# Minibinder design against a Pedobacter TlpA disulfide reductase family protein

Target, the TlpA family protein (possibly a single domain of it): MKKTTKLFLMAMLCLFLRQNIAAQQPTIQAFKVGDKLPESFWNQEYTIVQNGKTATQNLRNFKDKLLIFDFWATWCGSCIENFSFSDSLQRVHGDKLAIILVNCKNVSDKPERIANVMQEYGKNLRSITGDTILTKLFPHRVIPHYVWIESGQFRSATGSEFLTAEAILTLLKRRSEIEKITSKSVKN

Starting minibinder, 64 residues: MRSIEEVYREVVREARRVAARRGARPLMLSQLDPERGIYLVELNDGTSVRFWLEGDRLRYRVEN

Co-folded model of the target and the binder:
């Protein structure tokens, strides 16, 4: 075998091994209800669309809120029907509640379609787009799907039947009462 | 062999029935161990309903 042929075969082997290593991503472990989400979760950056604008940001600003991930697709009529109600909840509870829509890459939505649906039905809402991370951290088979994060802890995963004004108000009132008690304790 | 989704839907249905008998509504659900069928549903009257699987059969207990 000529030296150039050996070098080519070695180069192709190295390229093949690099592709296999690069294609083999670290296994993402799903969270379980009760888990405190680690700092790496809060530092992770996402592509977020809001008011027709796209930005890259992490989720640190939502760590101290009642945080709800709302998994959706443009072909999911029942998901989109909830947008008006979600917008209402966000406006009423704005400083204490964050509803973040999540459009996963695996629902095969085109970016233009996502933008059009958001502009028409959810112009004041924000959505993570092209997500490959939250779907694996919070596995689900059916949408709409809601993941509830309270004070940095994974509380629950539900369908839309639990996304109600009563549930939100109750959770926020309980948190307010706990904060009052904790604040009094520290002052003593 | 019941799927996690089938068990979830049955838990919601049973929680609605338990709540209705009490004049209440389901308020929130916690999926404590969905693979083992362990759920806790809080009703808006303050009652909790614990669910678990025994084989393929969903069982529950009202907790005060």
């Amino acid at each position: 075998m000529k030296k150039t042929t050996k070098l080519f075969l070695m180069a192709m082997l190295c390229l093949f091994l690099r592709q296999n290593i690069a294609a083999q991503q670290p296994t993402i472990q799903a969270f379980k209800v009760g888990d405190k989400l680690p700092e790496s979760f809060w530092n992770q950056e996402y592509t977020i669309v809001q008011n027709g604008k796209t930005a890259t940001q992490n989720l640190r600003n939502f760590k101290d809120k009642l945080l709800i991930f709302d998994f959706w697709a443009t072909w999911c009529g029942s998901c989109i029907e909830n947008f008006s109600f979600s917008d209402s909840l966000q406006r009423v509870h704005g400083d204490k509640l964050a509803i973040i829509l999540v459009n996963c890459k695996n629902v095969s939505d085109k970016p233009e379609r996502i933008a059009n649906v958001m502009q028409e039905y959810g112009k004041n809402l924000r959505s993570i787009t092209g997500d490959t991370i939250l779907t694996k951290l919070f596995p689900h088979r059916v949408i709409p799907h809601y993941v509830w994060i309270e004070s940095g802890q994974f509380r629950s995963a539900t369908g839309s039947e639990f996304l109600t004004a009563e549930a939100i108000l109750t959770l926020l009132k309980r948190r307010s009462e706990i904060e009052k008690i904790t604040s009094k304790s520290v002052k003593n | 062999m019941r799927s996690i989704e089938e068990v979830y839907r049955e838990v919601v249905r049973e929680a609605r029935r338990v709540a209705a008998r009490r004049g209440a509504r389901p308020l929130m659900l916690s999926q404590l161990d969905p693979e083992r069928g362990i759920y806790l549903v809080e009703l808006n009257d303050g009652t909790s309903v614990r669910f678990w699987l025994e084989g393929d059969r969903l069982r529950y207990r009202v907790e005060n």

The site centred on the target strand around Ser156 to Thr158 and the helical residues Glu161, Phe162, Glu166, Ala167 and Thr170. The binder met this surface with helix 1 and strand 1, supported by loop residues and by Glu42 on strand 2.

All structures and binding outcomes here, however plausible, were computed rather than measured. Each variant was made from the template, meaning the best design at that point, and compared with it. Edits always refer to binder residues.

## Helix 1 and the surrounding contacts

The first variant, p.Val12Leu/p.Glu42Asp, changed a helix 1 valine that rested against target Glu161 and Phe162, and a strand 2 glutamate that formed a salt bridge with target Arg174. Predicted binding deteriorated sharply versus the template. Leu12 kept the valine's partners, while the shorter Asp42 paired with target Arg155 instead. Extra bulk in the helix or the rerouted salt bridge could have been responsible.

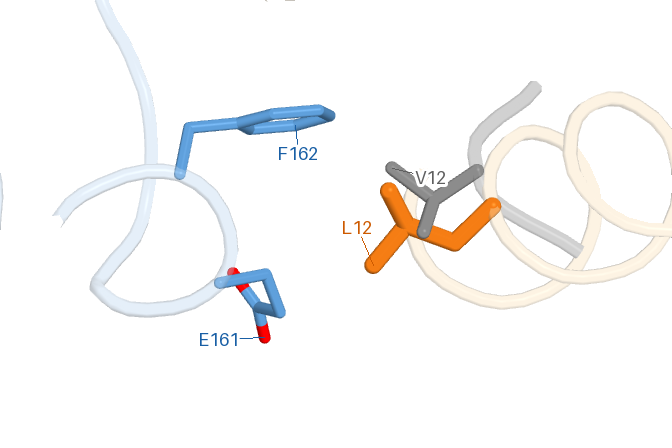
The p.Val12Leu edit, with the old side chain in gray, the new one in orange, and target Glu161 and Phe162 in blue. Here and below, any dashes link polar atoms that lie close in one sampled model; the text counts only contacts that most of the models share.

The edit p.Tyr8Phe removed the hydroxyl from a helix 1 tyrosine that lay against target Thr158 and Glu161 and hydrogen-bonded to Glu161 and the Gly159 backbone. In the model, this variant seemed to bind far less strongly than the template. Phe8 only grazed those residues, although binder Ile4 gained a contact with target Arg141. The hydroxyl's hydrogen bonds probably held the ring in place.

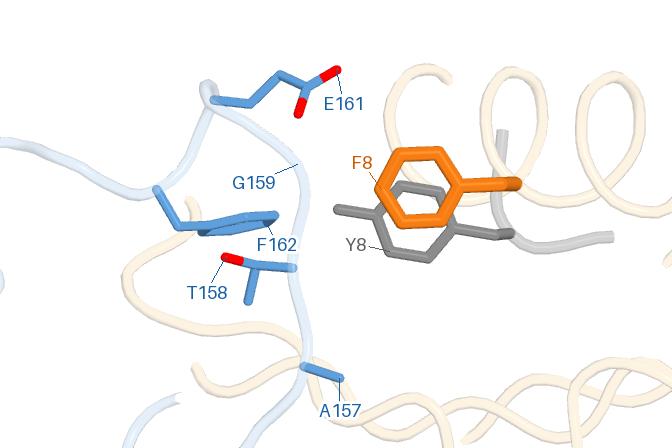
The p.Tyr8Phe edit beside target Thr158, Gly159 and Glu161.

In p.Asn44Leu, a loop asparagine that hydrogen-bonded to target Glu166 became nonpolar. Upon this edit, the complex was predicted to form less readily. Leu44 still touched target Glu166 but could not hydrogen-bond to it, and binder Leu27 lost its contact with the same residue. The carboxylate likely preferred a hydrogen-bond donor as its neighbour.

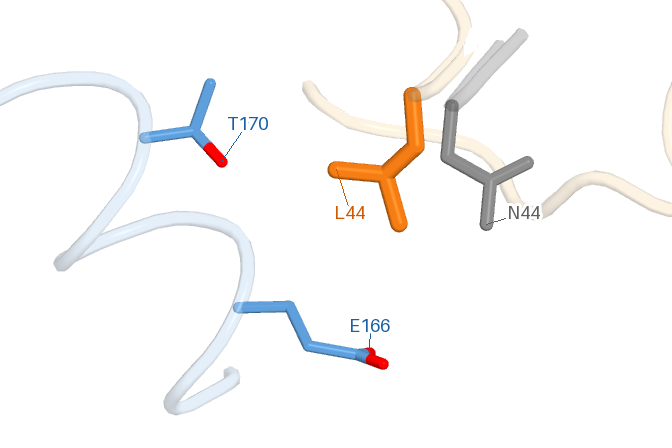
The p.Asn44Leu edit with target Glu166 and Thr170.

The variant p.Pro26Asp/p.Asn44Gln replaced a loop proline resting on target Phe162 and lengthened the amide that bonded to target Glu166. The computed result read as a probable large loss in affinity. Asp26 still met Phe162 and Gln44 kept the hydrogen bond, but the backbone bond from binder Leu29 to target Ser156 disappeared. Losing proline's rigidity may have unsettled strand 1, though neither edit was tested alone.

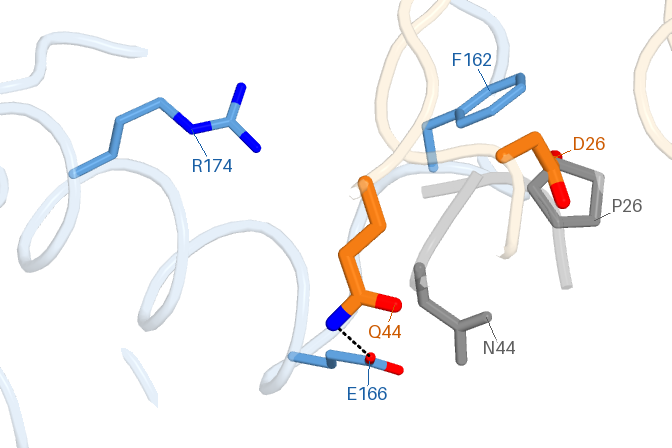
The p.Pro26Asp/p.Asn44Gln edits with target Phe162, Glu166 and Arg174.

With p.Val12Lys, a long, positive side chain replaced the valine next to target Glu161 and Phe162. Modelled binding strength seemed far lower than for the template. Lys12 formed a salt bridge with Glu161 but left Phe162, and binder Tyr8 no longer packed against Glu161. Binder Ser30 gained a hydrogen bond to the backbone of target Arg155. The new polar contacts apparently did not repay the lost packing.

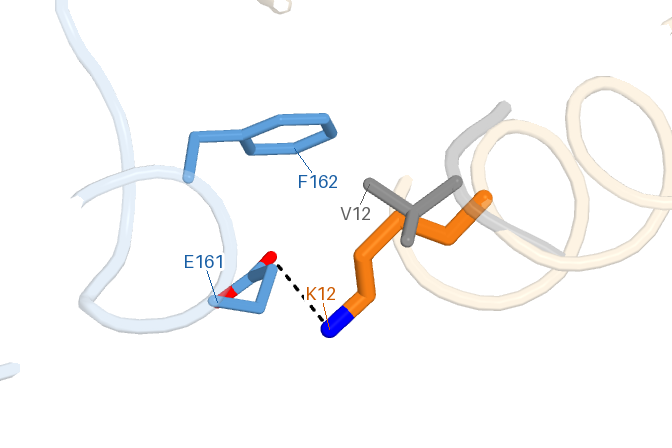
The p.Val12Lys edit next to target Glu161 and Phe162.

The variant p.Tyr8Asn/p.Glu42Lys shortened the residue that reached target Thr158, Gly159 and Glu161, and reversed the charge facing target Arg174. Predicted binding fell steeply versus the template. Neither new residue kept a stable contact with the target. Asparagine was probably too short to stand in for tyrosine, and lysine would be expected to repel the arginine.

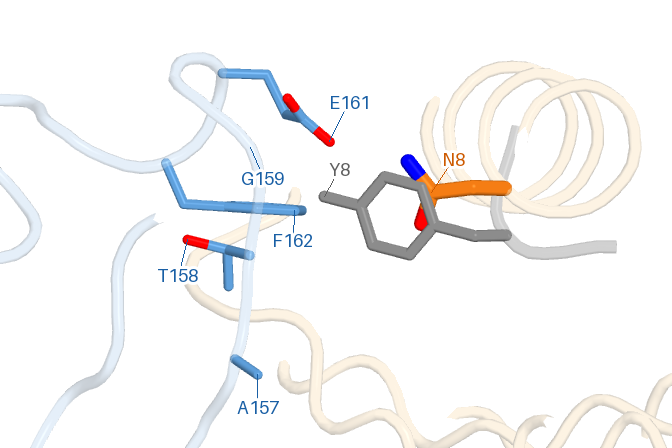
The p.Tyr8Asn edit with target Thr158, Gly159 and Glu161.

In p.Val12Ser/p.Leu29Ala, both side chains became smaller. Val12 had touched target Glu161 and Phe162, while Leu29, on strand 1, had touched Phe162 and made a backbone hydrogen bond to target Ser156. The modelled variant appeared to bind much less strongly than the template. Ser12 only brushed Glu161, whereas Ala29 kept the leucine's contacts. Thinner hydrophobic cover over target Phe162 was a plausible cause.

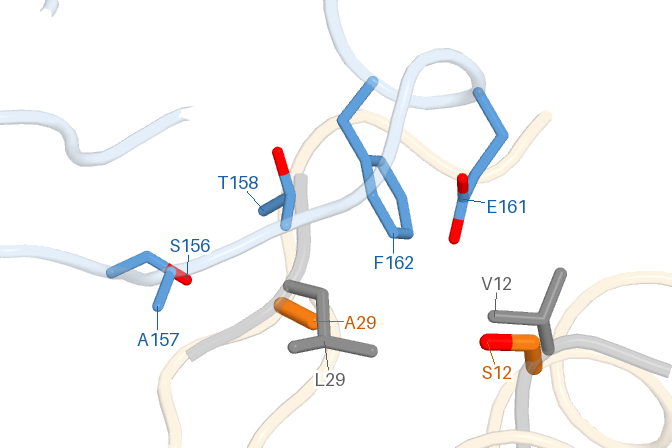
The p.Val12Ser/p.Leu29Ala edits with target Ser156, Glu161 and Phe162.

## The start of strand 1 and the face of helix 1

The edit p.Met28Leu put a branched side chain in place of a strand 1 methionine that lay against target Trp148 and Phe162. Upon this edit, the complex was predicted to form more readily, and the variant became the template. Leu28 contacted target Ala167 and Leu171 instead. Leucine may have fitted that nonpolar helical surface well in this background, with less flexibility to lose on binding.

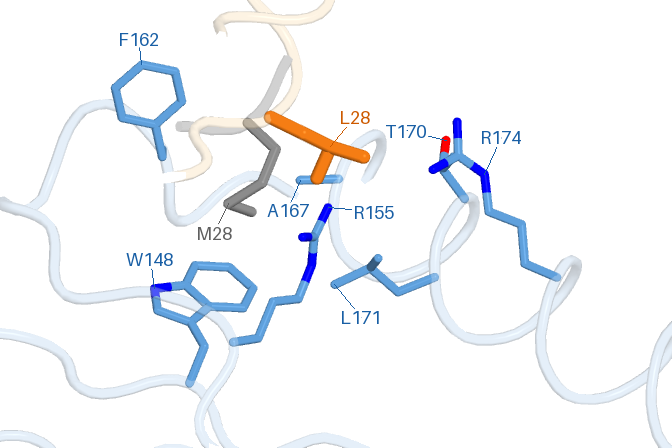
The p.Met28Leu edit among target Trp148, Phe162, Ala167 and Leu171.

The variant p.Glu5Ser/p.Tyr8Trp altered helix 1, where Glu5 now touched target Arg141 and Tyr8 still bonded to target Gly159 and Glu161. The prediction pointed to a probable large loss in affinity. Ser5 made no lasting contact, and Trp8 touched both Gly159 and Glu161 but hydrogen-bonded only to the latter. Binder Leu28 traded target Ala167 for Trp148, binder Leu32 reached target Val33, and binder Gln31 lost its bond to the backbone of target Ala157. These scattered changes suggested that the binder had shifted, perhaps to accommodate the larger ring.

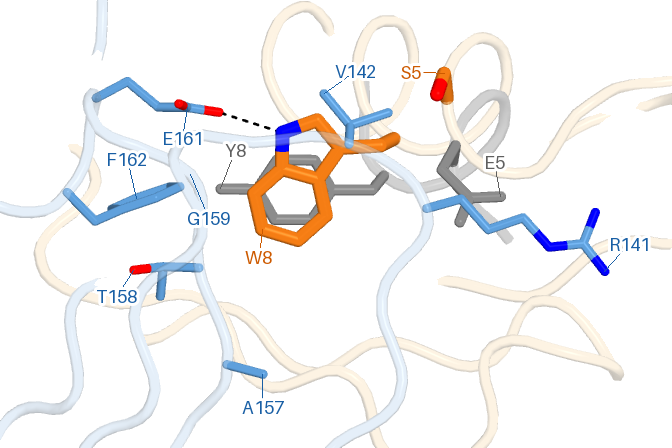
The p.Glu5Ser/p.Tyr8Trp edits with target Arg141, Val142, Gly159 and Glu161.

In p.Tyr8Trp/p.Glu42Phe, tryptophan again replaced the tyrosine at target Gly159 and Glu161, and phenylalanine replaced a glutamate that bridged to target Arg155 and Arg174 in this template. Predicted binding strength seemed far below the template's. The binder could not be placed reliably on the target, so there were no contacts to explain the result.

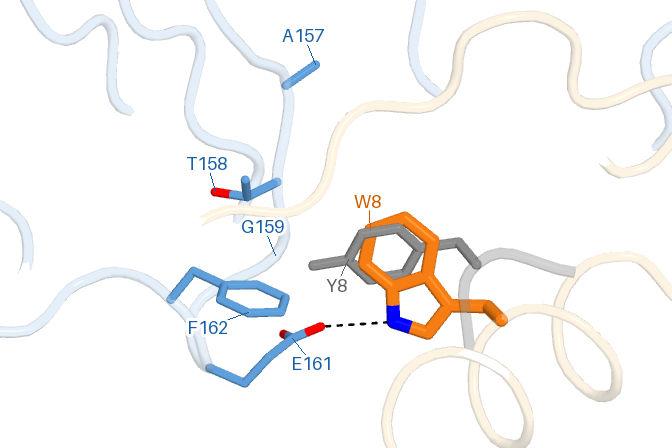
The p.Tyr8Trp edit near target Thr158, Gly159 and Glu161.

The edit p.Leu27Gln introduced an amide on strand 1, where leucine had rested on target Glu166, Ala167 and Thr170. Computed binding deteriorated versus the template. Gln27 hydrogen-bonded to Thr170 but gave up the leucine's packing. Nonpolar contact along this target helix was probably worth more than a hydrogen bond that water could also supply.

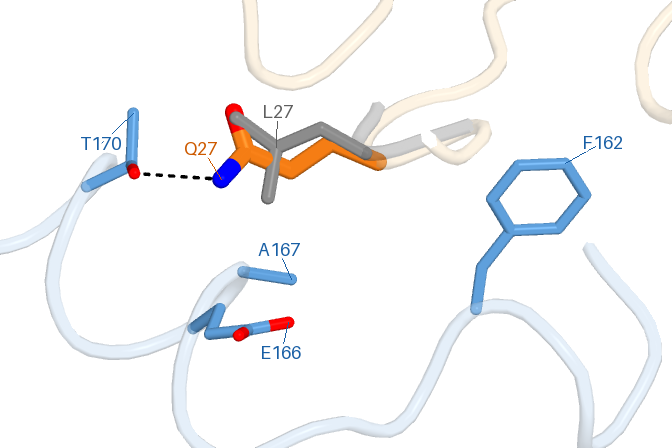
The p.Leu27Gln edit with target Glu166, Ala167 and Thr170.

The variant p.Tyr8Trp/p.Leu28Ile enlarged the ring that met target Thr158, Gly159 and Glu161, and moved the branch point of the side chain against target Ala167 and Leu171. It seemed, by prediction, to bind far less strongly than the template. Trp8 lay on target Ala157 and Thr158 without the tyrosine's hydrogen bonds. Ile28 kept its partners and added target Thr170, and binder Pro34 reached target Val33. The missing hydrogen bonds were the likelier cause, although the edits were not separated.

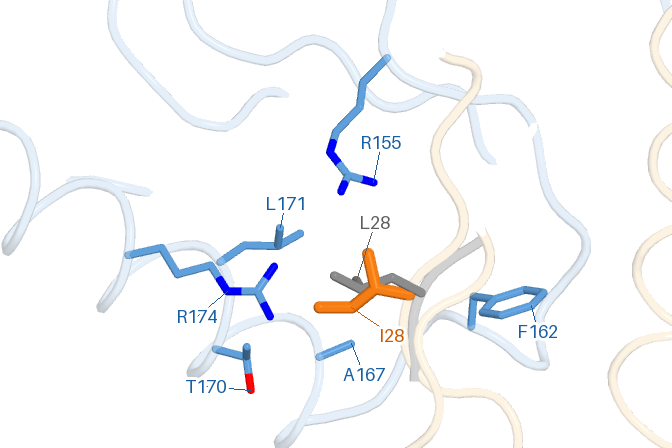
The p.Leu28Ile edit with target Ala167, Thr170 and Leu171.

In p.Glu5Asp/p.Tyr8Phe, the acid touching target Arg141 was shortened and the hydroxyl serving target Gly159 and Glu161 was removed. Upon these edits, the modelled complex formed much less readily. Asp5 only skimmed target Arg141 and Val142, and Phe8 retained just target Thr158. This agreed with the result for p.Tyr8Phe alone and left the effect of Asp5 unknown.

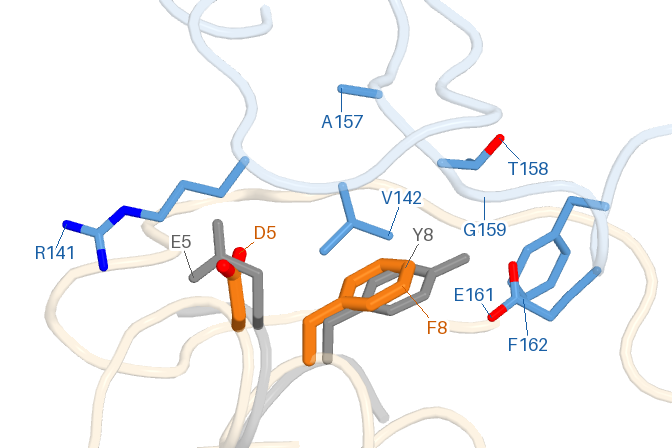
The p.Glu5Asp/p.Tyr8Phe edits with target Arg141, Val142, Thr158 and Glu161.

## Along the target strand and its flanks

The variant p.Leu29Ile/p.Ser30Arg changed neighbours on strand 1. Leu29 had touched target Thr158 and Phe162 and made the backbone bond to Ser156, while Ser30 had scarcely reached target Arg155. The computed result read as a probable gain in affinity, and both edits entered the template. Ile29 kept the packing but lost the backbone bond, and Arg30 lay against Arg155 despite their like charges. Arginines can stack, and β-branched residues such as isoleucine favour strands, so either edit might have helped.

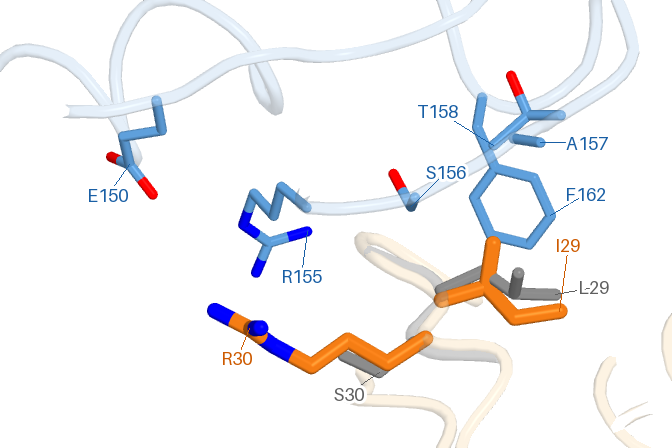
The p.Leu29Ile/p.Ser30Arg edits with target Arg155, Ser156, Thr158 and Phe162.

With p.Val12Met/p.Leu28Ala, the helix residue on target Phe162 grew, while the strand residue now touching target Arg155, Ala167 and Leu171 shrank to a methyl group. Modelled binding strength seemed much lower than for the template. No dependable arrangement of the complex emerged, so crowding at binder position 12 and a cavity at position 28 remained guesses.

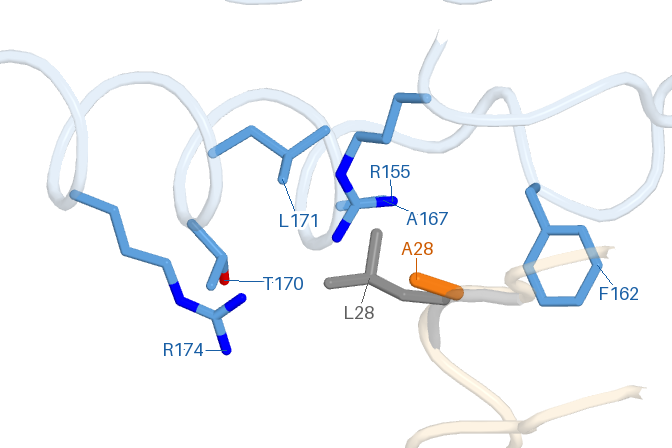
The p.Leu28Ala edit with target Arg155, Ala167 and Leu171.

The variant p.Leu28Met/p.Gln31Pro restored methionine where leucine had met target Arg155, Ala167 and Leu171. It also replaced a strand 1 glutamine that touched target Val33 and Ala157 and hydrogen-bonded to the Ala157 backbone. Predicted binding improved over the template, and both edits were carried forward. Met28 settled against target Trp148, Ser156 and Phe162, Pro31 rested on Ala157, and binder Ile29 gained the backbone bond to Ser156. Since leucine had earlier outperformed methionine, proline may have supplied the gain or set the strand in a shape that suited methionine, but it was never tested alone.

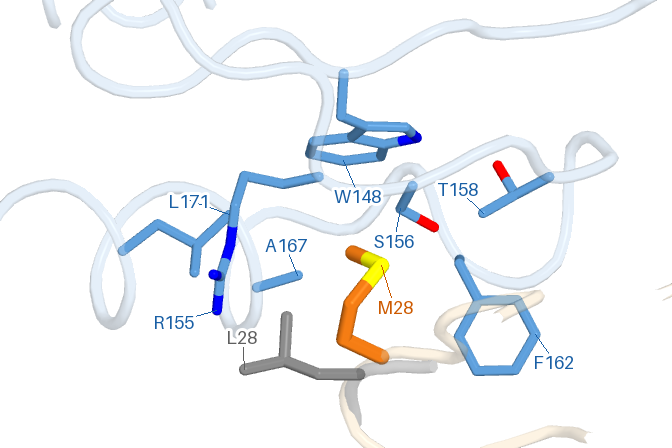
The p.Leu28Met edit among target Trp148, Ser156 and Phe162.

In p.Glu5Arg/p.Pro31Leu, the charge beside target Arg141 and Val142 was reversed and the proline on target Ala157 became leucine. In the model, this variant seemed to bind far less strongly than the template. Arg5 kept only Val142, Leu31 moved to target Val33, and binder Tyr8 and Ile29 both lost contact with target Thr158. Repulsion from Arg141, loss of proline's constraint, or both could have loosened the centre of the interface.

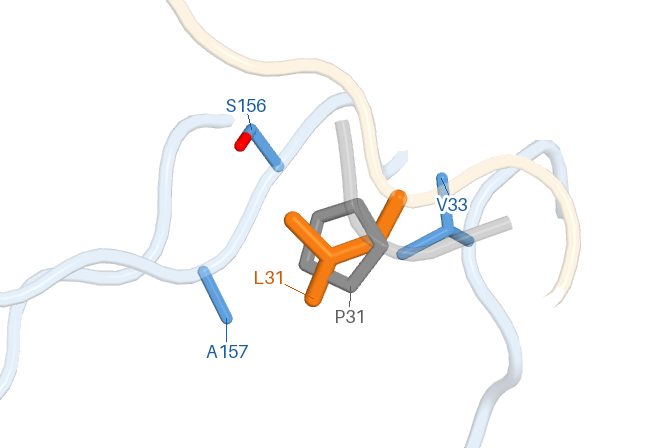
The p.Pro31Leu edit with target Val33, Ser156 and Ala157.

## The whole interface

The best design overall: MRSIEEVYREVVREARRVAARRGARPLMIRPLDPERGIYLVELNDGTSVRFWLEGDRLRYRVEN

This design carried p.Leu29Ile/p.Ser30Arg/p.Gln31Pro, with position 28 back at its original methionine. It was predicted to bind far better than the starting design, and its interface was modelled with confidence.

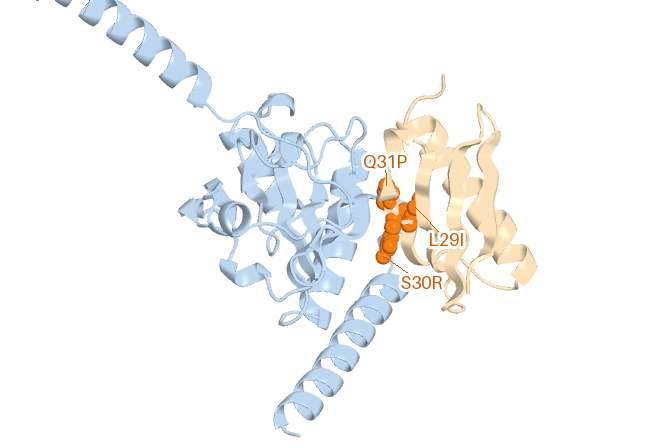
The final complex, with the target in pale blue, the binder in pale orange, and side chains that differ from the start as orange spheres.

On helix 1, the predictions favoured tyrosine at binder position 8, combining ring packing with hydrogen bonds to target Gly159 and Glu161, and a compact valine at position 12 against target Phe162. Every variant that changed either fared far worse, although only p.Tyr8Phe and p.Val12Lys were tested alone.

On strand 1, they favoured substantial hydrophobic side chains: leucine at 27 against the target helix, methionine or leucine at 28 depending on its neighbours, and isoleucine at 29 over target Thr158 and Phe162. Ile29 was favoured together with Arg30, and Pro31 together with Met28. Around this core, they favoured Asn44 as a hydrogen-bond donor to target Glu166, which also paired with the unedited binder Arg25. Paired edits gave less direct support for keeping binder Pro26, Glu5 near target Arg141, and Glu42 opposite target Arg174.

The predictions argued against removing or displacing the Tyr8 hydroxyl, placing polar or charged side chains at binder positions 12, 26 or 27, putting leucine at 44, and reversing the charges at 5 or 42. A new salt bridge or hydrogen bond was not favoured when it cost the hydrophobic packing at binder position 12 or 27.